Editing an antibody Fv against an archaeal DUF2110 family protein

The target, a DUF2110 family protein from Archaea: MTSNQYVAIAWEGSREESLPLQAILRTEGYVFTVEENEDFISIEVQIENESIRQLRDDVDALLVHFSSLED

The starting heavy and light chains, each numbered sequentially: VH: EVQLVQSGAEVKKPGASVKVSCKASGYTFSPDFFYWVRQAPGQGLEWIGEIFPGNGLTNFNEKFKSRATLTVDTSTSTAYLELSSLRSEDTAVYYCARGVGMQYWGQGTLVTVSS VL: DIQMTQSPSSLSASVGDRVTITCKASQNIGSYLAWFQQKPGKAPKGLIYSASTLHSGVPSRFSGSGSGTDFTLTISSLQPEDFATYYCQQSDSDTLTFGQGTKVEIK

The two are predicted to dock like this:
Amino acid sequence: MTSNQYVAIAWEGSREESLPLQAILRTEGYVFTVEENEDFISIEVQIENESIRQLRDDVDALLVHFSSLED
Amino acid sequence: EVQLVQSGAEVKKPGASVKVSCKASGYTFSPDFFYWVRQAPGQGLEWIGEIFPGNGLTNFNEKFKSRATLTVDTSTSTAYLELSSLRSEDTAVYYCARGVGMQYWGQGTLVTVSS
Amino acid sequence: DIQMTQSPSSLSASVGDRVTITCKASQNIGSYLAWFQQKPGKAPKGLIYSASTLHSGVPSRFSGSGSGTDFTLTISSLQPEDFATYYCQQSDSDTLTFGQGTKVEIK
């Protein structure tokens, strides 16, 4: 059994911006945490996979979700 | 705007090492993979390896695995490629890249290896 | 390693021409293919990821198609600023590999 590889990706923004992101993260089944700060919401998404090829693809997919919320 | 700014050109002797830096800025997300690619004069692109900041997860082209070291200083958002035991065939422009599908590239660092 | 073979190696075309560049993978890579543009003396930049999705800011005259082993980059109406070398790249394996490049020259 090969050991899994783990990465974490952080996002910060307003509460308003965070809501559609959180909905996507729940729908797609990501493991994430949400911290509410005085001026912003902080989200950390944890990604795990057995291969770096798949991990690379998972990271890219998440980044596409992040950029889709900017427009 | 996303920018990757690399260190300046280097001239080295065979057998030496070189360390190229790549400073990332303009991101609203962090971290993402840093990718390293080189291009010998008049040649195509050759992938060297990748590193994920924070945990330091790396993956290398087997051709370079014994001679290449990838590191990141997360406090400055700066990635480093160190290539040891240089040979004349290592003469190339060295690029860093980031983003979905390696969208963003640094300006390149020319490394010349000659006796 | 997955070999990526581009055709043609070079071509000359006039402004306004439709240009087609092909990329063939040595094995099925699904849609894990990207296209890059590199102008002389400059770094490459990403044009297309996932075979057919344009990066933001890339002119709509660029399009990508294909899956599996055969992929195409099309420039619907060549512009003077499109003089460049174009590379395909697969990301379906742990090792990333590029095609050898296609040089596009404007007449």
């Amino acid at each position: 059994m090969t050991s899994n590889q783990y990465v974490a990706i952080a996002w910060e923004g307003s509460r308003e911006e965070s809501l559609p992101l959180q909905a996507i993260l729940r729908t797609e089944g990501y493991v994430f945490t949400v911290e509410e700060n005085e001026d912003f919401i902080s989200i950390e998404v944890q990604i795990e996979n057995e291969s770096i090829r798949q991990l690379r693809d998972d990271v890219d997919a998440l980044l596409v979700h992040f950029s889709s919320l900017e427009d | 705007e996303v920018q990757l700014v690399q260190s300046g050109a280097e001239v080295k002797k065979p057998g030496a090492s070189v360390k190229v830096s790549c400073k990332a800025s303009g991101y609203t997300f962090s971290p993402d993979f840093f990718y390293w690619v080189r291009q010998a004069p008049g040649q195509g692109l050759e992938w060297i390896g990748e590193i994920f900041p924070g945990n330091g997860l790396t993956n290398f082209n087997e051709k370079f695995k014994s001679r290449a070291t990838l590191t990141v200083d997360t406090s400055t958002s700066t990635a480093y490629l160190e290539l040891s035991s240089l040979r004349s065939e290592d003469t190339a422009v060295y690029y860093c890249a980031r983003g979905v599908g390696m969208q963003y590239w640094g300006q390149g660092t020319l490394v010349t290896v000659s006796s | 390693d997955i070999q990526m073979t581009q055709s043609p190696s070079s071509l000359s075309a006039s402004v306004g021409d439709r240009v087609t560049i092909t990329c063939k993978a040595s094995q099925n890579i699904g849609s894990y293919l990207a296209w890059f543009q590199q102008k002389p003396g400059k770094a490459p930049k990403g044009l297309i990821y996932s075979a057919s999705t344009l990066h933001s800011g890339v002119p709509s005259r660029f399009s990508g198609s294909g899956s599996g082993t055969d992929f195409t980059l099309t420039i619907s109406s060549l512009q003077p600023e499109d003089f460049a070398t174009y590379y395909c790249q697969q990301s379906d394996s742990d090792t990333l590999t590029f095609g050898q490049g296609t040089k596009v020259e404007i007449k």

All structures and binding effects described here are computed predictions, not measurements.

1. Heavy N55, in CDR-H2, hydrogen-bonds to the backbone of target Y6. Suppose heavy N55S is introduced: what happens to binding? Probably little changes, and the starting design remains the running best. Serine only grazes target Y6 and V7, so the lost bond seems dispensable.

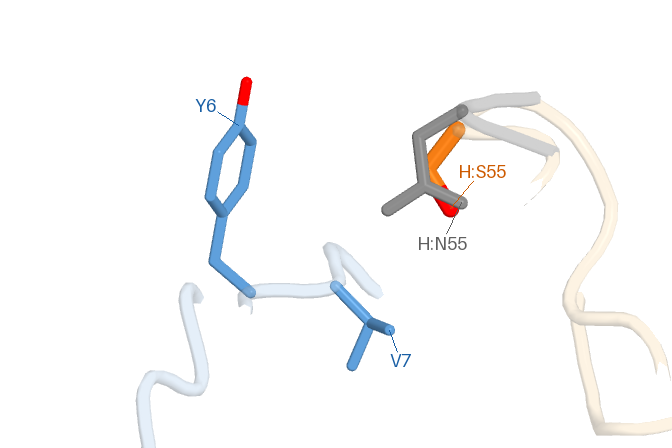
Heavy N55S beside target Y6 and V7, with the old side chain gray, the new one orange and target residues blue. These views use one predicted model apiece and draw its polar contacts as dashes; the text counts only contacts that most of the models share.

2. Heavy P31 (CDR-H1) brushes target A8 and I9, heavy G54 (CDR-H2) has no lasting contact, and light S93 (CDR-L3) bonds through its backbone to target R56. Do heavy P31F, heavy G54Q and light S93T undermine the running best? No, they are predicted to build on it, and all three carry forward. Heavy F31 nestles among target I9, V59, L62, L63 and F66, heavy Q54 hydrogen-bonds to the target A10 backbone, and light T93 keeps the backbone bond. Filling a hydrophobic patch between strand and helix plausibly helps, though no edit is tested alone.

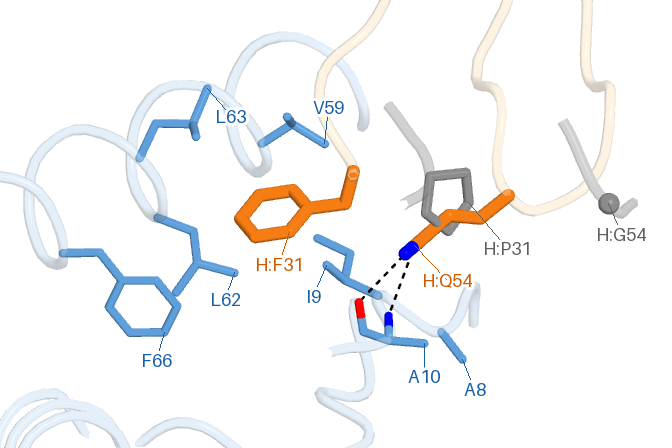
Heavy P31F and G54Q with target A8, I9, A10, V59, L62, L63 and F66.

3. In CDR-H1, heavy T28 hydrogen-bonds to target E70 and heavy D32 touches target L63. Light Y32 (CDR-L1) lies against target R53 and D57, hydrogen-bonding to the latter. How does a design with heavy T28G, heavy D32N and light Y32F fare? It is predicted to fare worse. Both hydrogen bonds vanish, though the replacements at position 32 keep their packing. Heavy F31 also loses target I9 and V59, so a shifted CDR-H1 may contribute.

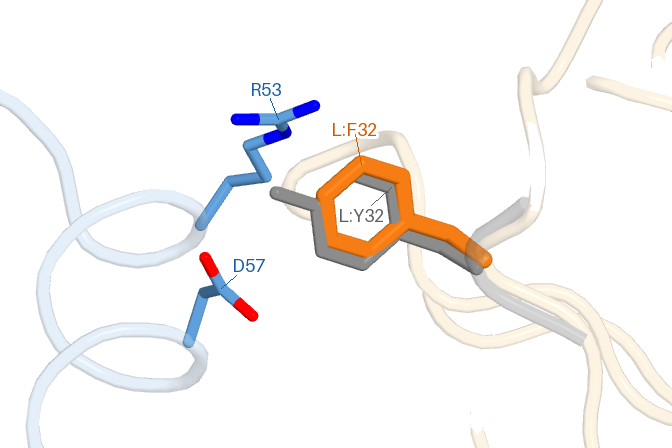
Light Y32F with target R53 and D57.

4. Heavy E50 (CDR-H2) touches target I52 and forms a salt bridge with target R56, while heavy T28 and light Y32 bond to target E70 and D57. Are heavy T28D, heavy E50L and light Y32P a good or bad idea? Neither: predicted binding holds steady, and the running best stays. Heavy L50 rests against target I52 and R56, heavy D28 faces the like charge of target E70, and light P32 loses contact. New packing may offset the losses, but none of the three polar interactions appears essential.

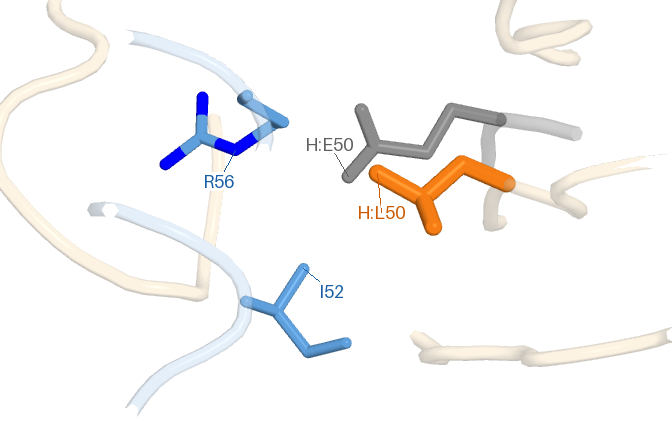
Heavy E50L with target I52 and R56.

5. Heavy F31 fills the hydrophobic patch, heavy L57 (CDR-H2) touches target M1, and light Y32 contacts target R53 and D57. Do heavy F31M, heavy L57W and light Y32D cost anything? Yes, predicted binding falls. Heavy W57 reaches target S51, I52 and L55, but heavy M31 merely skims target I9, and light D32 sits near the negative target D57. A vacated patch and charge repulsion could both hurt.

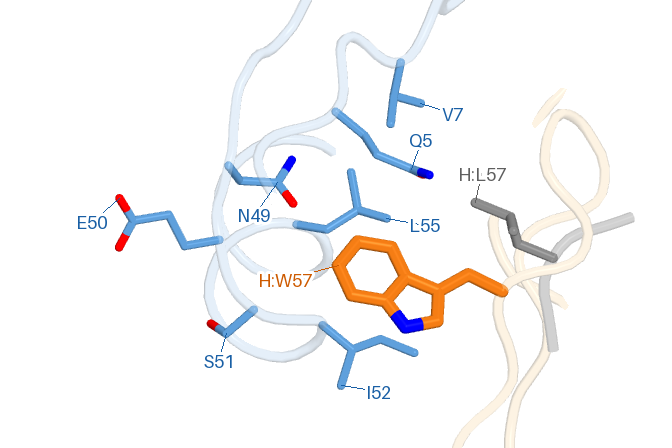
Heavy L57W with target Q5, V7, N49, E50, S51, I52 and L55.

6. Heavy G99 (CDR-H3) grazes target D60, light Y49 (framework) leans on target V64, and light L96 (CDR-L3) on target R56. What if heavy G99K, light Y49V and light L96D are introduced? Binding would likely weaken greatly. The model cannot place this design reliably, so contacts offer no explanation.

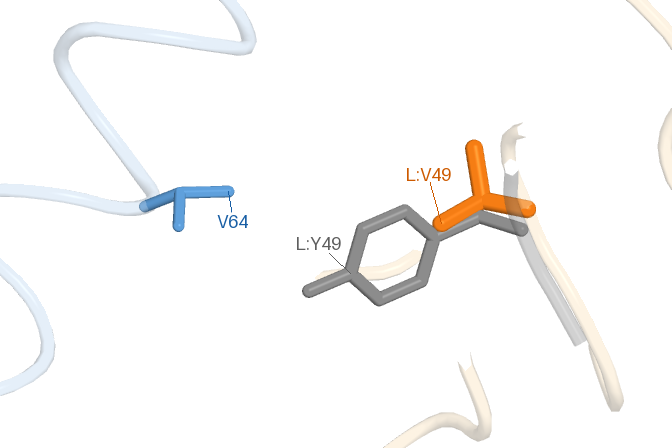
Light Y49V near target V64, with the variant laid onto the earlier design's pose.

7. In CDR-H1, heavy F29 touches target W11, L21 and F66, heavy D32 touches target L63, and heavy F33 sits against target I52, L55, R56 and V59. Do heavy F29R, D32I and F33M undermine the running best? Yes, severely, by prediction. Heavy R29 keeps target W11, bonds to the target E12 backbone and pairs with target E17. Heavy I32 keeps target L63, while heavy M33 retains only target R56 and V59. The new polar contacts apparently cannot replace the packing of two aromatic rings.

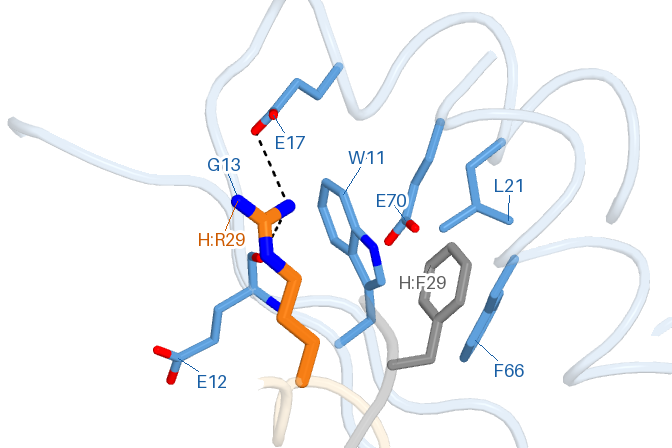
Heavy F29R with target W11, E12, G13, E17, L21, F66 and E70.

8. In the running best, heavy N55 only brushes target V7. How does heavy N55S fare in this setting? It is predicted to fare about equally and is not kept. Serine makes no lasting contact, again suggesting that this position contributes little.

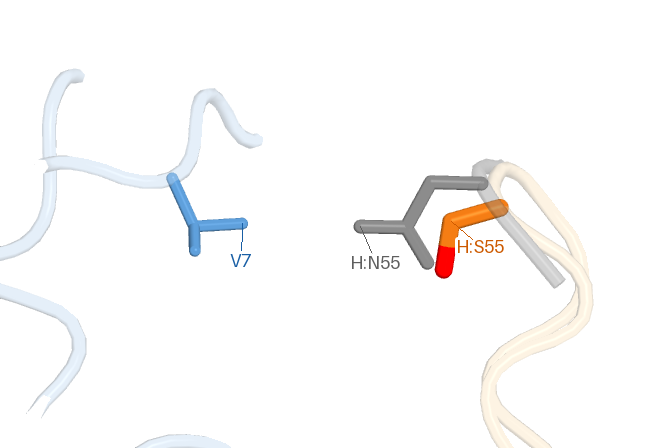
Heavy N55S beside target V7.

9. Heavy L57 touches target M1. Is heavy L57I a good or bad idea? A good one: predicted affinity rises, and this becomes the running best. Isoleucine only skims target V7, N49 and I52, while heavy F52 gains target I9. The branched side chain may seat CDR-H2 better, but its own contacts do not explain the gain.

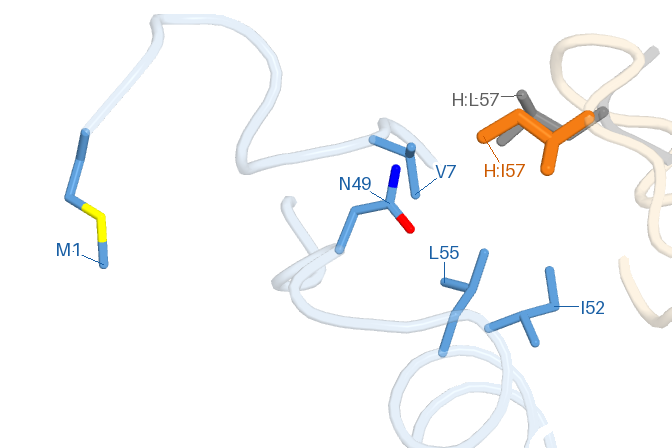
Heavy L57I with target M1, V7, N49, I52 and L55.

10. Heavy F31 occupies the hydrophobic patch, heavy F33 meets target I52, L55, R56 and V59, and light Y49 touches target V64. Do heavy F31Y, heavy F33K and light Y49Q cost any binding? Yes, a great deal is predicted to be lost. Heavy Y31 leaves the helix for target A8, I9 and A10, and light Q49 hardly reaches target V64. Heavy K33 keeps target R56 and forms a salt bridge with target D60, probably a poor trade for nonpolar packing.

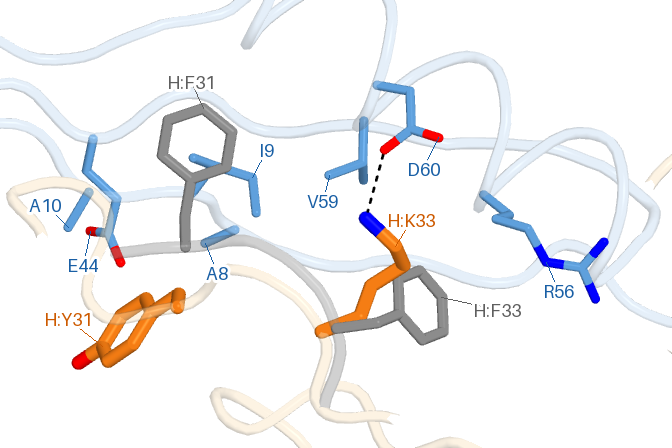
Heavy F31Y and F33K with target A8, I9, A10, E44, R56, V59 and D60, the old binder laid onto the new pose.

11. Heavy Q54 touches target I9 and bonds to the target A10 backbone, heavy N55 grazes target V7, and light T93 bonds to target R56. Suppose heavy Q54V, heavy N55S and light T93S are introduced: what follows? Binding would probably weaken. Heavy V54 only brushes target V7 and A8, heavy S55 makes no contact, and light S93 keeps the backbone bond. Since heavy N55S alone looks neutral, suspicion falls on valine, whose side chain cannot hydrogen-bond to the strand.

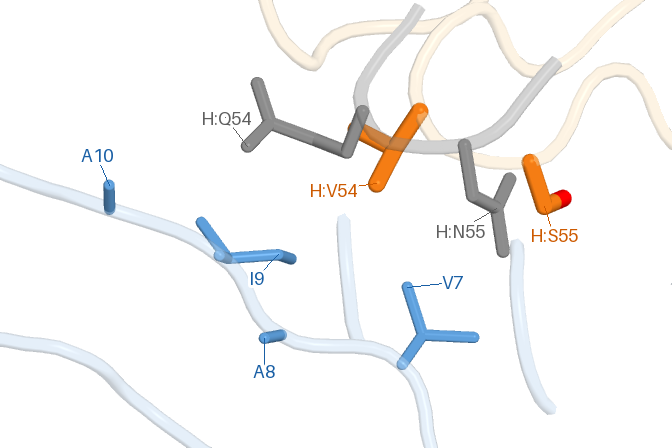
Heavy Q54V and N55S with target V7, A8, I9 and A10.

12. Heavy N55 skims target V7, heavy G99 skims target D60 and L63, and light L96 rests on target R56. Do heavy N55K, heavy G99R and light L96M undermine the running best? Yes, the prediction is weaker binding. Light M96 keeps target R56, but neither basic residue gains a firm contact, and heavy F52 and Q54 both lose target I9. Extra bulk may be displacing the loops.

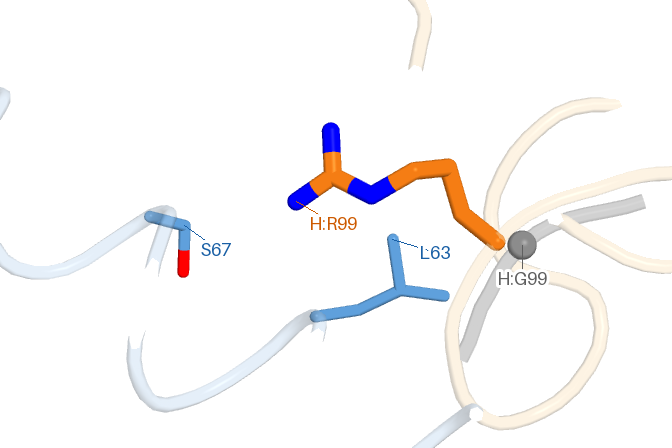
Heavy G99R with target L63 and S67.

13. Heavy F52 (CDR-H2) contacts target V7, I9, L55 and V59. In CDR-L3, light S91 and D92 make backbone bonds to target R56 and R53, respectively, and light D92 adds a salt bridge to target R53. How does a design with heavy F52L, light S91F and light D92P fare? Worse, according to the prediction. Heavy L52 keeps only target V59. Light F91 retains its bond, but light P92 loses both interactions, and light D94 loses its bonds to the two arginines. Proline may distort the loop that holds them.

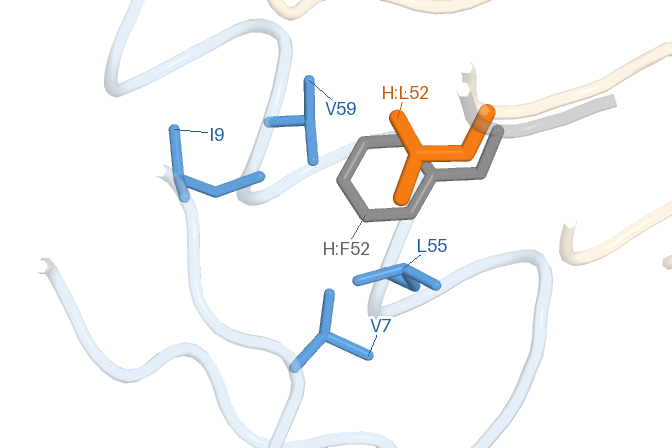
Heavy F52L with target V7, I9, L55 and V59.

14. Heavy F33 sits against target I52, L55, R56 and V59. Is heavy F33Y a good or bad idea? A bad one: predicted binding drops sharply. Tyrosine hydrogen-bonds to target D60 but loses target I52 and L55, while heavy F31 loses target V59 and L62. The added hydroxyl probably pulls the ring out of its nonpolar seat and disturbs its neighbor.

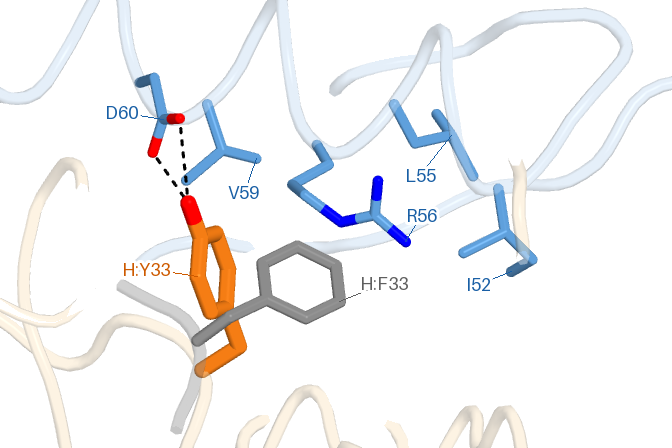
Heavy F33Y with target I52, L55, R56, V59 and D60.

15. Heavy F52 contacts target V7, I9, L55 and V59, heavy N55 grazes target V7, and light T95 (CDR-L3) has no steady partner. Do heavy F52L, heavy N55S and light T95S cost anything? No, they gain predicted binding, and all three join the running best. Heavy L52 holds target L55 and V59, heavy I57 settles against target V7 and L55, and the serines add no contacts. Smaller side chains may let CDR-H2 repack. This also suggests that the light edits cause the loss in design 13.

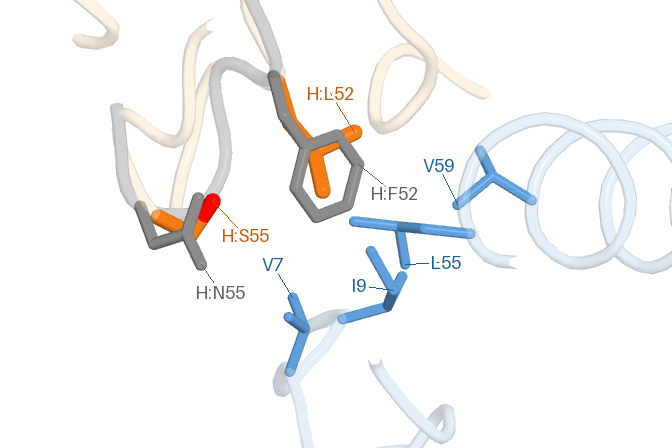
Heavy F52L and N55S with target V7, I9, L55 and V59.

16. Heavy F31 fills the hydrophobic patch, light Y49 now just brushes target V64, and light T93 bonds to target R56. What would heavy F31R, light Y49L and light T93N do? They would probably weaken binding. Heavy R31 touches target W11, L63 and F66 and pairs with target E70, but abandons target I9, V59 and L62. Light L49 loses contact, and light N93 keeps the backbone bond. The partly emptied patch is the likeliest cause.

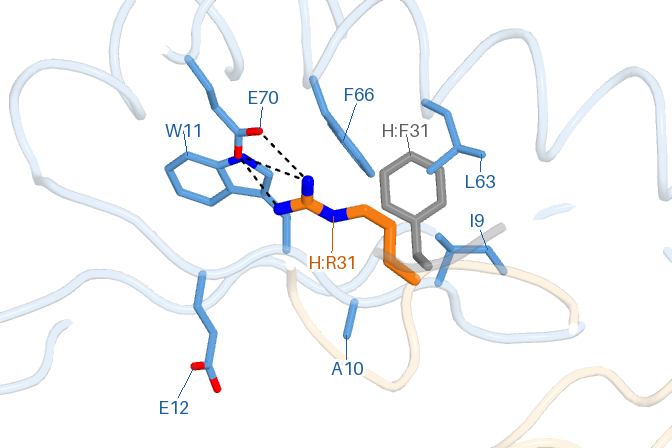
Heavy F31R with target I9, A10, W11, E12, L63, F66 and E70.

17. Heavy F31 and F33 lie against the target helix around V59, and light D94 (CDR-L3) hydrogen-bonds to target R53 and R56. Do heavy F31Y, heavy F33Y and light D94L undermine the running best? Yes, predicted binding is far weaker. No dependable pose emerges, though heavy F33Y, damaging alone in design 14, could account for much of the loss.

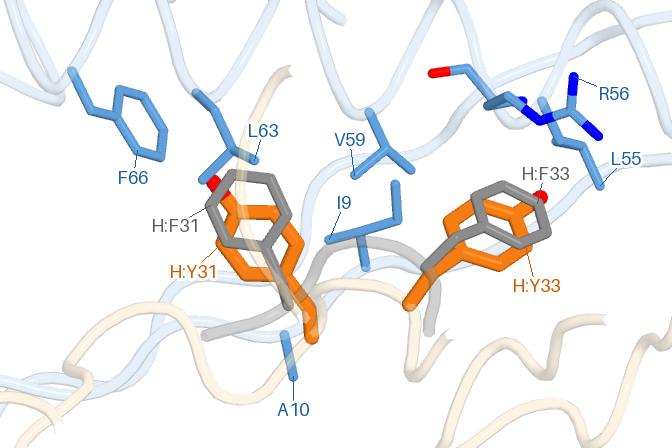
Heavy F31Y and F33Y with target I9, A10, L55, R56, V59, L63 and F66.

18. Heavy S55 skims target V7, heavy N59 (CDR-H2) touches target I52, and heavy G99 grazes target D60 and L63. How does a design with heavy S55A, N59T and G99K fare? It is predicted to fare far worse. Heavy A55 still skims target V7, heavy T59 only brushes target I52 and R56, and heavy K99 finds no partner. Every design with a long basic residue at heavy 99 loses ground, hinting at limited room, though that change is never isolated.

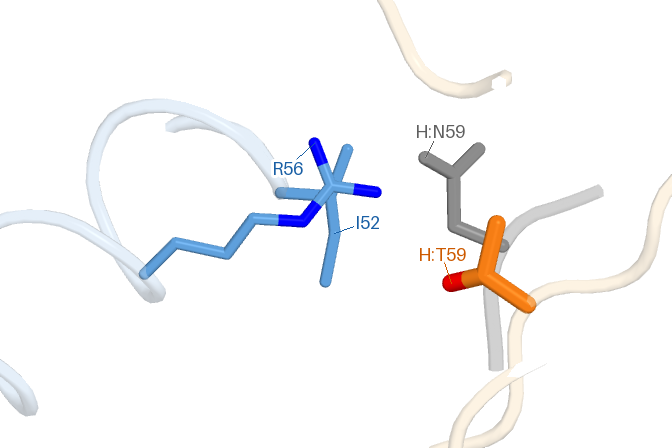
Heavy N59T with target I52 and R56.

The overall best is design 15, with a confidently modelled interface and far better predicted binding than the start. It carries heavy P31F, F52L, G54Q, N55S and L57I, plus light S93T and T95S.

Its sequence: VH: EVQLVQSGAEVKKPGASVKVSCKASGYTFSFDFFYWVRQAPGQGLEWIGEILPQSGITNFNEKFKSRATLTVDTSTSTAYLELSSLRSEDTAVYYCARGVGMQYWGQGTLVTVSS VL: DIQMTQSPSSLSASVGDRVTITCKASQNIGSYLAWFQQKPGKAPKGLIYSASTLHSGVPSRFSGSGSGTDFTLTISSLQPEDFATYYCQQSDTDSLTFGQGTKVEIK

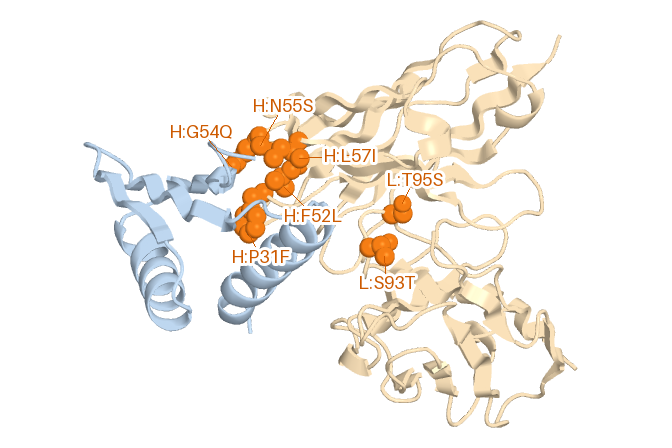
The whole final complex, with the target pale blue, the binder pale orange and side chains that differ from the start as orange spheres.

The predictions favor nonpolar packing along the target's helix and neighboring strand. Phenylalanine suits heavy 33, against target L55, R56 and V59, and heavy 31, against target I9, V59, L62, L63 and F66. Heavy F29 extends this cover to target W11 and L21. In CDR-H2, the favored combination is leucine at 52, isoleucine at 57 and glutamine at 54 to reach the target A10 backbone. Heavy V100 and G101 meet the helix around target D60, while light 91 to 94 hold target R53 and R56, largely through backbone bonds and the acidic light D92. Heavy 55 tolerates asparagine or serine.

The clearest thing the predictions disfavor is tyrosine at heavy 33. Evidence from combined edits also argues against other replacements of the three CDR-H1 phenylalanines, long basic residues at heavy 99 and proline at light 92. Here, trading hydrophobic packing for a new salt bridge or hydrogen bond tends to lower predicted binding.